# Supplementary Note: Stepwise mutation of a minibinder against a carbonic anhydrase/acetyltransferase-like protein

The target was a carbonic anhydrase/acetyltransferase-like protein of the isoleucine patch superfamily, from Actinomycetota.

Target sequence: MPVYALDDLEPEIHATAFVHPDAIVIGAVTIGAEASIWPTAVLRGDHGRIEVGARTSIQDGTVLHTTEEWPTLIGEECVVGHNTHLEGCTVEDRCLIGSGSVTLNRAVVRTRAVVGAAALVPEDFEVPPHAMALGVPVKLRTARIDPGWMDFAVQSCVDAGLRYRRGLRRLDR

Starting binder sequence: GMSLADQLIELVRDFVKEKDEDFEKTLKAYVEKMGINKGNADIAVSDIVYLAAAFFGLNVEEAKELEEKLKDFLKEALKDQ

Co-folded model of the target and the binder:
Amino acid sequence: MPVYALDDLEPEIHATAFVHPDAIVIGAVTIGAEASIWPTAVLRGDHGRIEVGARTSIQDGTVLHTTEEWPTLIGEECVVGHNTHLEGCTVEDRCLIGSGSVTLNRAVVRTRAVVGAAALVPEDFEVPPHAMALGVPVKLRTARIDPGWMDFAVQSCVDAGLRYRRGLRRLDR
Amino acid sequence: GMSLADQLIELVRDFVKEKDEDFEKTLKAYVEKMGINKGNADIAVSDIVYLAAAFFGLNVEEAKELEEKLKDFLKEALKDQ
């Protein structure tokens, strides 16, 4: 499992989290309880810290990176889609981050917000609570996340992580 | 042309109003524009469902119904790839 320390910076991964063997975790990265990190995701905390909250899913191919000045903070119970790029930003609890989207330094995605697939959230941009940010660069619309749907989506990701912890095995060695 | 956001809105509106022919037509245009294929279809279904659920406030049952309808359409639309 490619989990690396860099100098004195060591990842802190909760025992109940699932980190796929093909994911890469480097340095100052904290991964919360029942979170899941999927194949080819890269979490590189080589200068600033990266935090992934409990029950959050970081899906395939997503890159979380930091700069010297700004940590990358992902809250609890988020679904971060495939092939996203998040750098030096804050995503609050219970957000949906669409596949292929980009969220740049000092952007803040407030609680229960949605970033659309392939959207670009520029530096310093705020996505308000309950807003949907769509397009390149994003424009805001109202999001109406049903709490029951959000609970179901989050639990589905947690269940997938549990399934993989129990049932994943490598066949080519 | 219609933006990707407008296409998603129209797709889910067609679903909610049970306009099957319009839904299929709108989905076909979305599939072509986004380059959806067998390799990324599952991801595309997931993205459509959770964004639609968030945008229109779908409950679990409505979201599952949309998901099934998308899977059925994509299975047929992509069968020759």

All structures and binding outcomes described here were computed from predicted interfaces; none has been measured.

## 1. Ala53 to Met, Leu58 to Tyr

The starting design served as the first reference. Its Ala53, on helix 3, packed against the target's Trp149, while Leu58, in the following loop, only grazed the target's Asp146 and Trp149. Regarding the target, the double mutant was predicted to be a much worse binder than the reference, which was kept. The model did not settle on a reliable docked arrangement, so no new contacts could be read. Both new side chains are larger than the old ones, and crowding near Trp149 is a possible cause.

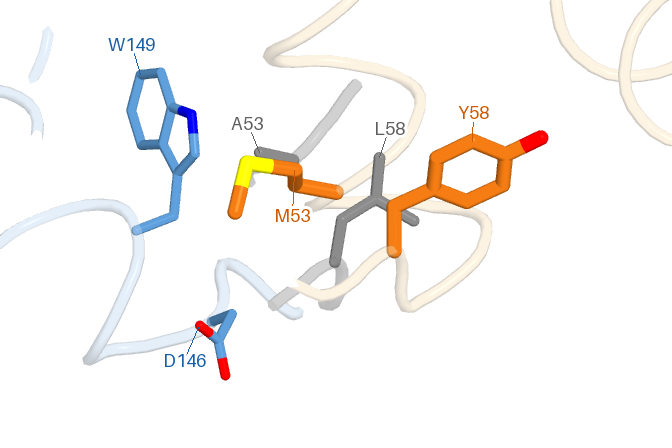
Close-up of Ala53 to Met and Leu58 to Tyr near target residues Asp146 and Trp149, with old side chains gray, new ones orange and target residues blue. Here and below, any dashes link polar atoms that lie close in one sampled model; the text follows the consensus of the predictions, so the two can differ.

## 2. Ile43 to Asn, Val49 to Lys

Both residues lay on helix 3 of the binder. Ile43 packed against the target's His82, and Val49 made only marginal contact with Trp149. With Asn43 and Lys49, the binder was expected to bind much less tightly, and the reference stayed in place. No dependable pose emerged. Asn is shorter than Ile and may have covered His82 less well, although the effect of Lys49 could not be separated.

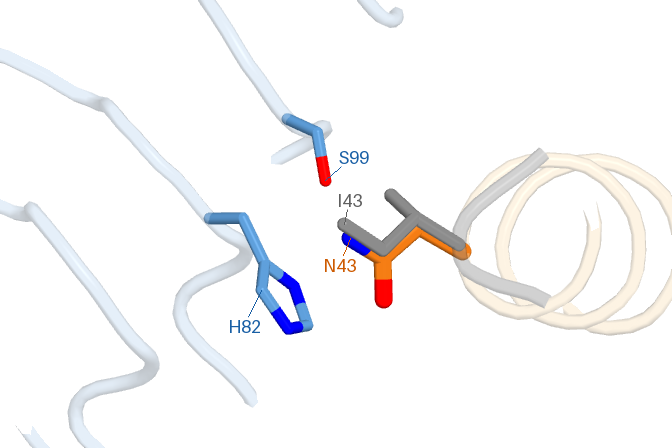
Close-up of Ile43 to Asn, laid onto the earlier design's pose, with target residues His82 and Ser99.

## 3. Ala54 to Trp, Val60 to Phe

Ala54, on helix 3, packed against the target's Val114 and shared a backbone-to-backbone hydrogen bond with Arg144. Val60, on helix 4, packed against Trp149 and Phe152. The double mutant was classed by prediction as strongly affinity-reducing and was not carried forward. The binder could not be placed with confidence. Replacing the small Ala54 with the largest natural side chain probably left too little room beside Val114, but Phe60 may have contributed.

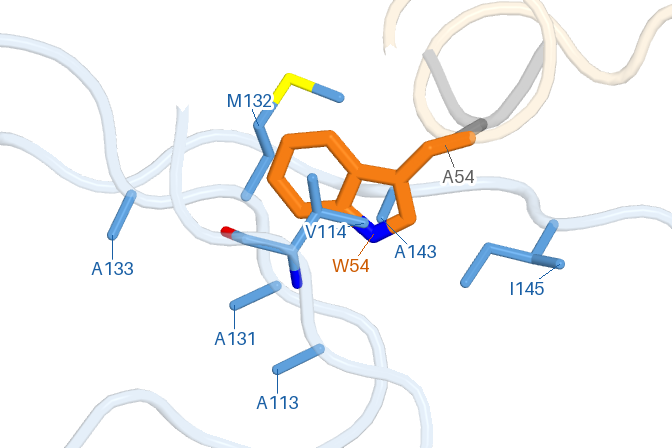
Close-up of Ala54 to Trp, laid onto the earlier design's pose, with target residues including Val114, Met132 and Ile145.

## 4. Val60 to Ala, Lys64 to Ile

This round returned to helix 4, where Val60 packed against the target's Trp149 and Phe152, and Lys64 packed against Phe152. The likely effect of the two mutations, as modelled, was that binding got much weaker; the reference was unchanged. The prediction gave no trustworthy interface to compare. Ala60 offers less nonpolar surface to the two aromatic residues, which may have mattered. The contacts did not show whether Ile64 helped or hurt.

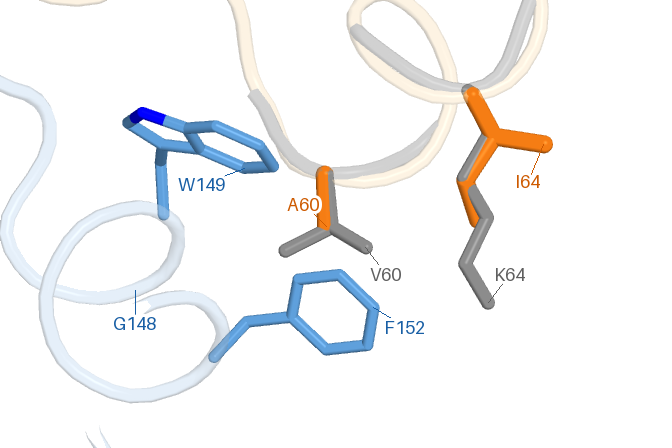
Close-up of Val60 to Ala and Lys64 to Ile, laid onto the earlier design's pose, with target residues Gly148, Trp149 and Phe152.

## 5. Ala54 to Leu, Phe55 to Tyr, Ala63 to Ser

Ala54 held the Val114 and Arg144 contacts described above. Its neighbor Phe55 packed against the target's Met132 and Arg141, and its backbone hydrogen-bonded to Arg144. Ala63, on helix 4, packed against Trp149. Binding with all three mutations was predicted to worsen markedly, so the reference remained. Again the docked position was uncertain. Leu54 is bulkier than Ala, consistent with a tight fit at that position, but the three changes were not tested apart.

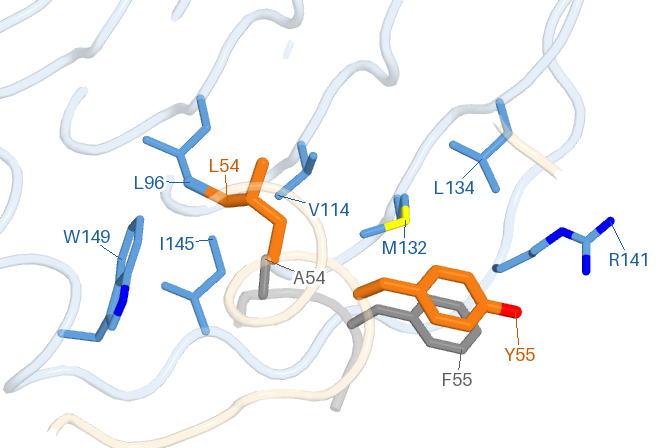
Close-up of Ala54 to Leu and Phe55 to Tyr, with target residues including Val114, Met132, Arg141 and Ile145.

## 6. Asp47 to Glu, Ala53 to Phe

Asp47, on helix 3, hydrogen-bonded to the target's Ser99 and packed against it, while Ala53 packed against Trp149. Bearing the two substitutions, the binder was modelled to bind the target far less strongly, and the reference was retained. No firm pose was obtained. Glu keeps the negative charge of Asp, so charge alone does not explain the loss; the added size at one or both positions might.

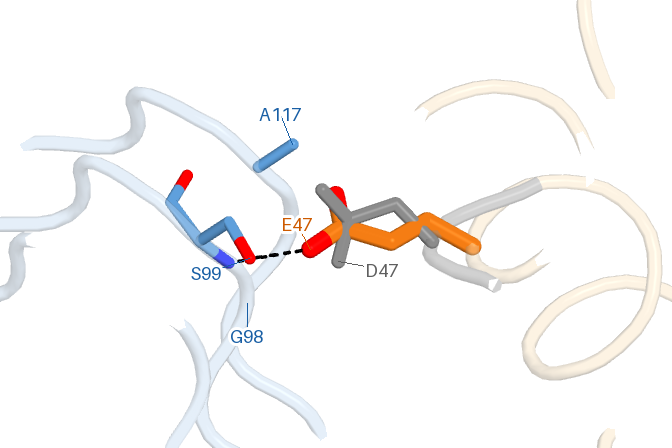
Close-up of Asp47 to Glu, with target residues Gly98, Ser99 and Ala117.

## 7. Val49 to Ile, Phe55 to Ala

Val49 had only marginal contact with the target's Trp149. Phe55 packed against Met132 and Arg141 and made its backbone hydrogen bond to Arg144. Regarding the target, this variant was predicted to be a better binder than the reference, and it became the new reference. Ile49 now packed against Trp149. Ala55 kept the Met132 contact and the backbone bond but lost Arg141, and neighboring Ala54 gained Met132. The larger nonpolar side chain at position 49 may have offset the smaller one at 55.

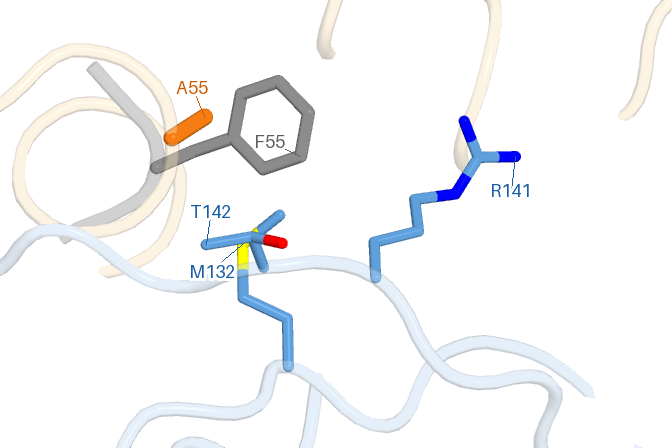
Close-up of Phe55 to Ala, with target residues Met132, Arg141 and Thr142.

## 8. Ile9 to Glu, Leu58 to Asp

Ile9, on helix 1, packed against the target's Arg141, and loop residue Leu58 lay close to Asp146 and Trp149. With Glu9 and Asp58, the binder was expected to bind much less tightly, and the round 7 design remained the reference. The pose was not resolved with confidence. An acid near Arg141 might have been expected to help, so Glu9 offers no obvious explanation; Asp58 may have been repelled by the like-charged Asp146.

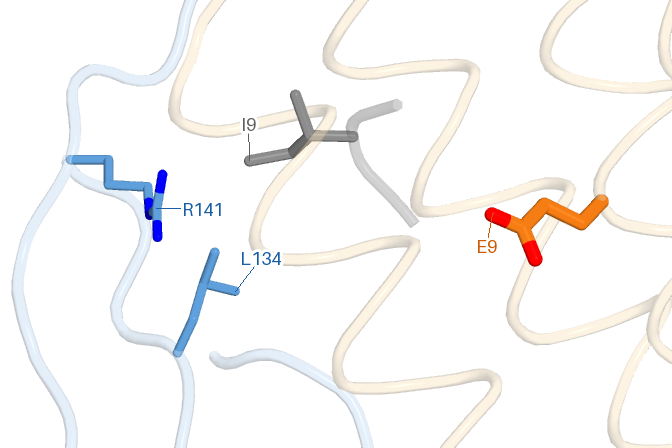
Close-up of Ile9 to Glu, laid onto the earlier design's pose, with target residues Leu134 and Arg141.

## 9. Asp47 to Tyr, Glu67 to Lys

In the reference, Asp47 hydrogen-bonded to the target's Ser99, including its backbone, and packed against Ser99 and Ala117. Glu67, on helix 4, had no steady target contact. The double mutant was classed by prediction as affinity-enhancing and became the new reference. Tyr47 hydrogen-bonded to the backbone of Ala117 and packed there, while Lys67 still touched nothing consistently. Elsewhere, the binder's Ala5, Asp6 and Ile9 lost their contacts, whereas Glu18 and Asp20 formed salt bridges with Arg144 and Arg141, and Asp22 packed against Leu134. The new charge pairs may underlie the gain, though neither mutation could be credited alone.

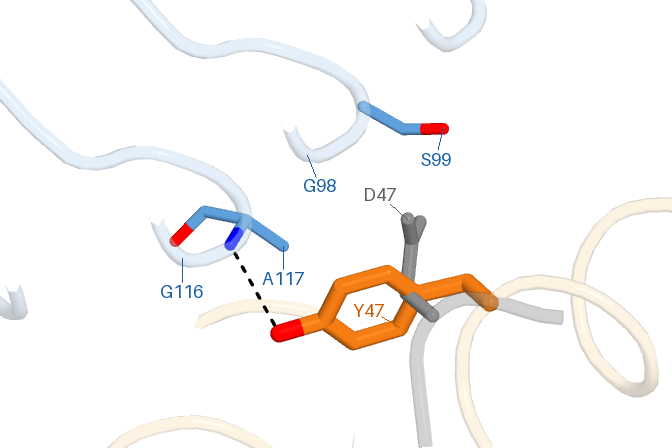
Close-up of Asp47 to Tyr, with target residues Gly98, Ser99, Gly116 and Ala117.

## 10. Tyr30 to Phe, Tyr50 to Phe, Ala53 to Pro

Tyr30, on helix 2, packed against the target's Ala117. Tyr50 packed against Val79 and Trp149, and Ala53 against Trp149. The likely effect of the three mutations, by prediction, was that binding got weaker, and the reference was kept. Phe30 and Pro53 retained their contacts, but Phe50 exchanged Trp149 for Leu96 and Ile97. Tyr47 lost its hydrogen bond to Ala117 while gaining packing on His82 and Ser99, and Asp22 lost its packing. Proline often disturbs helices, which may have contributed.

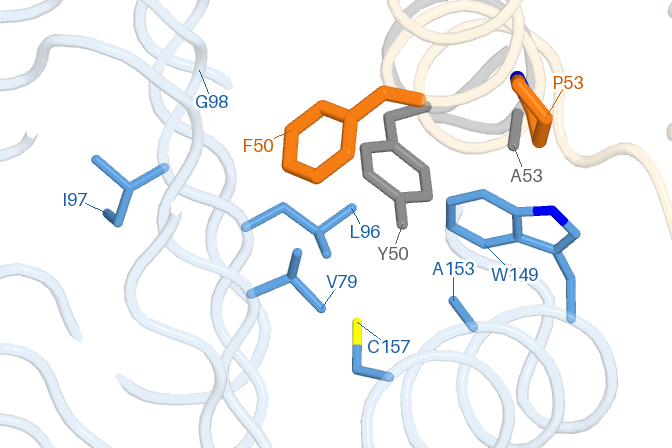
Close-up of Tyr50 to Phe and Ala53 to Pro, with target residues including Val79, Leu96, Ile97 and Trp149.

## 11. Tyr30 to Trp, Leu51 to His

Tyr30 packed against the target's Ala117, and Leu51, on helix 3, against Met132. Binding with Trp30 and His51 was predicted to worsen markedly, leaving the reference in place. Trp30 had no steady contact. His51 packed on Ala117 and hydrogen-bonded to its backbone, but no longer touched Met132. The salt bridges of Glu18 and Asp20 disappeared, and helix 1 contacts returned through Ala5, Asp6 and Ile9. Loss of the two charge pairs is a plausible reason for the decline.

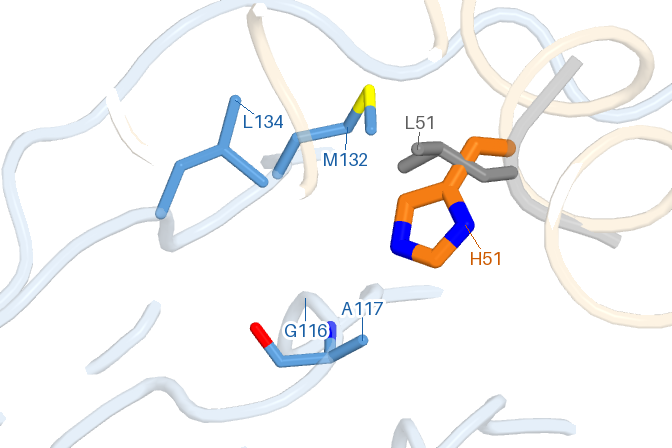
Close-up of Leu51 to His, with target residues Gly116, Ala117, Met132 and Leu134.

## 12. Ile43 to Gln, Tyr47 to Asp, Ala55 to Phe

Ile43 packed against the target's His82, Tyr47 contacted Ala117, and Ala55 made a backbone hydrogen bond to Arg144. The last two mutations restored the starting residues. Bearing all three substitutions, the binder was modelled to bind the target far more strongly, and it became the new reference. Gln43 still packed against His82. Asp47 hydrogen-bonded to His82 and Ser99, and Phe55 packed against Met132, Leu134 and Arg141 while keeping its backbone bond. Ile49 lost its Trp149 contact. The broader nonpolar surface of Phe55 probably helped, but the gain belonged to the combination.

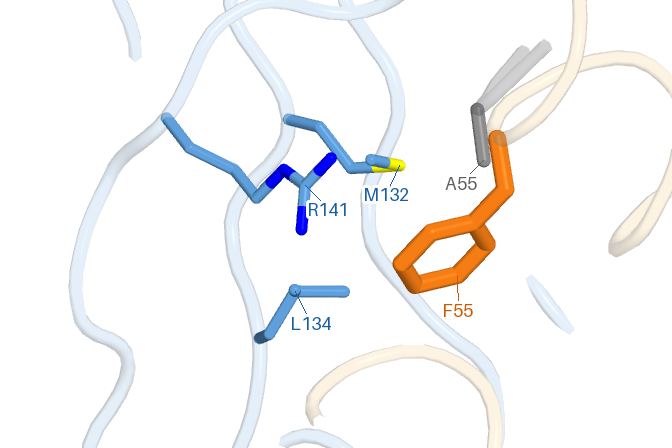
Close-up of Ala55 to Phe, with target residues Met132, Leu134 and Arg141.

## 13. Ala41 to Ser, Tyr50 to Phe, Ala53 to Val

Ala41, on helix 3, had no steady contact. Tyr50 packed against the target's Val79, Leu96, Trp149 and Ala153, and Ala53 against Trp149. Regarding the target, the triple mutant was predicted to be a much worse binder than the reference, which stayed. The binder shifted: Phe50 left Val79, Trp149 and Ala153 for Gly98 and Val114, though Val53 still met Trp149. The contacts of Glu18, Asp20 and Asp22 vanished, and the lost salt bridges may explain much of the drop.

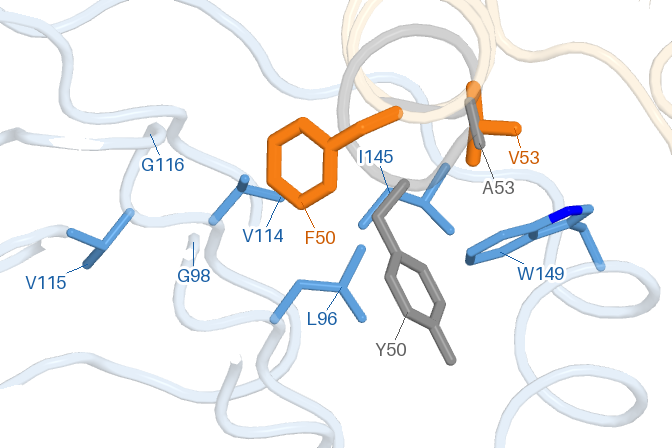
Close-up of Tyr50 to Phe and Ala53 to Val, with target residues including Leu96, Gly98, Val114 and Trp149.

## 14. Leu51 to Phe, Asn59 to Arg

Leu51 packed against the target's Ala117, and loop residue Asn59 sat at the fringe of Asp146 and Trp149. With Phe51 and Arg59, the binder was expected to bind much less tightly, so the reference was unchanged. Phe51 reached Met132 and Leu134 instead of Ala117, and Arg59 gained nothing firm. The Glu18, Asp20 and Asp22 contacts were lost once more. The bulkier Phe51 may have been incompatible with the arrangement that supported them.

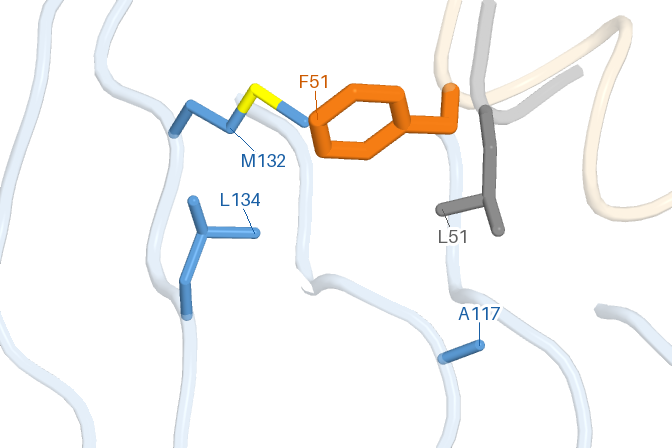
Close-up of Leu51 to Phe, with target residues Ala117, Met132 and Leu134.

## 15. Ala54 to Tyr, Val60 to Phe

Ala54 packed against the target's Val114 and Ile145 and kept its backbone pairing with Arg144; Val60 packed against Trp149 and Phe152. The double mutant was classed by prediction as strongly affinity-reducing, and the reference was retained. No convincing pose was found. Tyr54 is far larger than Ala, so crowding is again the simplest inference, with Phe60 as a possible contributor.

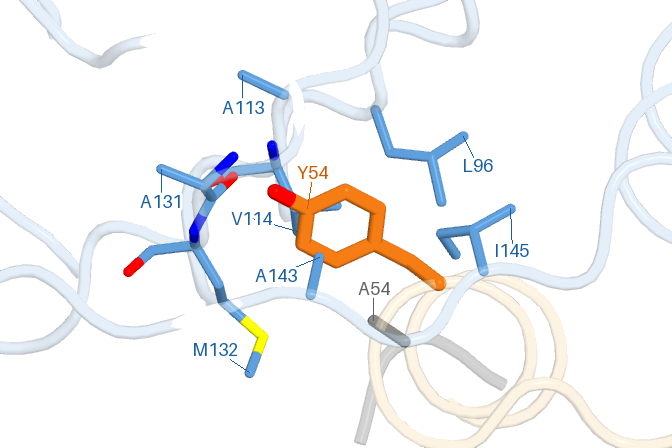
Close-up of Ala54 to Tyr, laid onto the earlier design's pose, with target residues including Val114, Met132 and Ile145.

## Final design

The round 12 design was the overall best and was predicted to bind far more strongly than the start. It differed from the start by Ile43 to Gln, Val49 to Ile and Glu67 to Lys.

Final binder sequence: GMSLADQLIELVRDFVKEKDEDFEKTLKAYVEKMGINKGNADQAVSDIIYLAAAFFGLNVEEAKELKEKLKDFLKEALKDQ

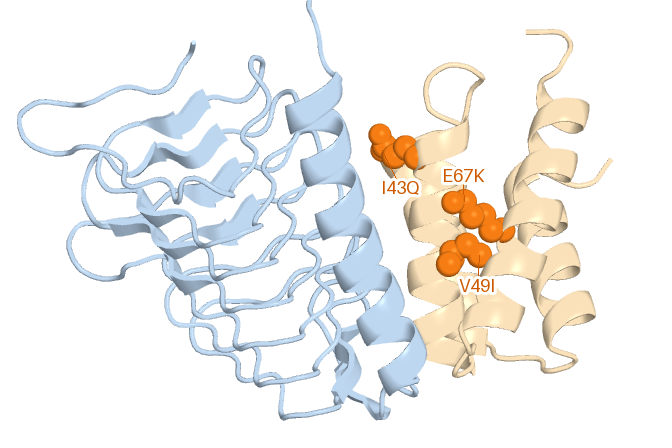
The whole final complex, with the target pale blue, the binder pale orange and the side chains that differ from the start shown as orange spheres.

## What this target wants from a binder

The predictions favored acidic residues at binder positions 18, 20 and 22, facing the target's Arg141 and Arg144. Every round that lost the salt bridges from 18 and 20 ranked far worse. Acid near Arg141 was not sufficient in itself, however, since the variant with Glu9 also failed to hold a confident pose.

On helix 3, the predictions favored a small residue at 54, beside Val114 and Ile145: Trp, Leu and Tyr all appeared in much weaker variants. Ala53, against Trp149, followed the same pattern, with Met, Phe, Pro and Val all in losing combinations. Leu51 and Tyr50 were also best left alone. Phe55 suited the nonpolar patch of Met132 and Leu134, although Ala55 was tolerated alongside Ile49. Asp47 suited Ser99 and His82; Tyr47 was workable, while Glu47 appeared only in a losing pair. At 43, Gln was accepted against His82, whereas the shorter Asn was not, at least beside Lys49.

On helix 4, Val60 appeared to be the right size for Trp149 and Phe152, as both Ala and Phe accompanied large losses. Because every round combined mutations, these preferences remain provisional. The main things to avoid were bulk at 53 and 54, and changes that cost the acidic contacts with the two arginines.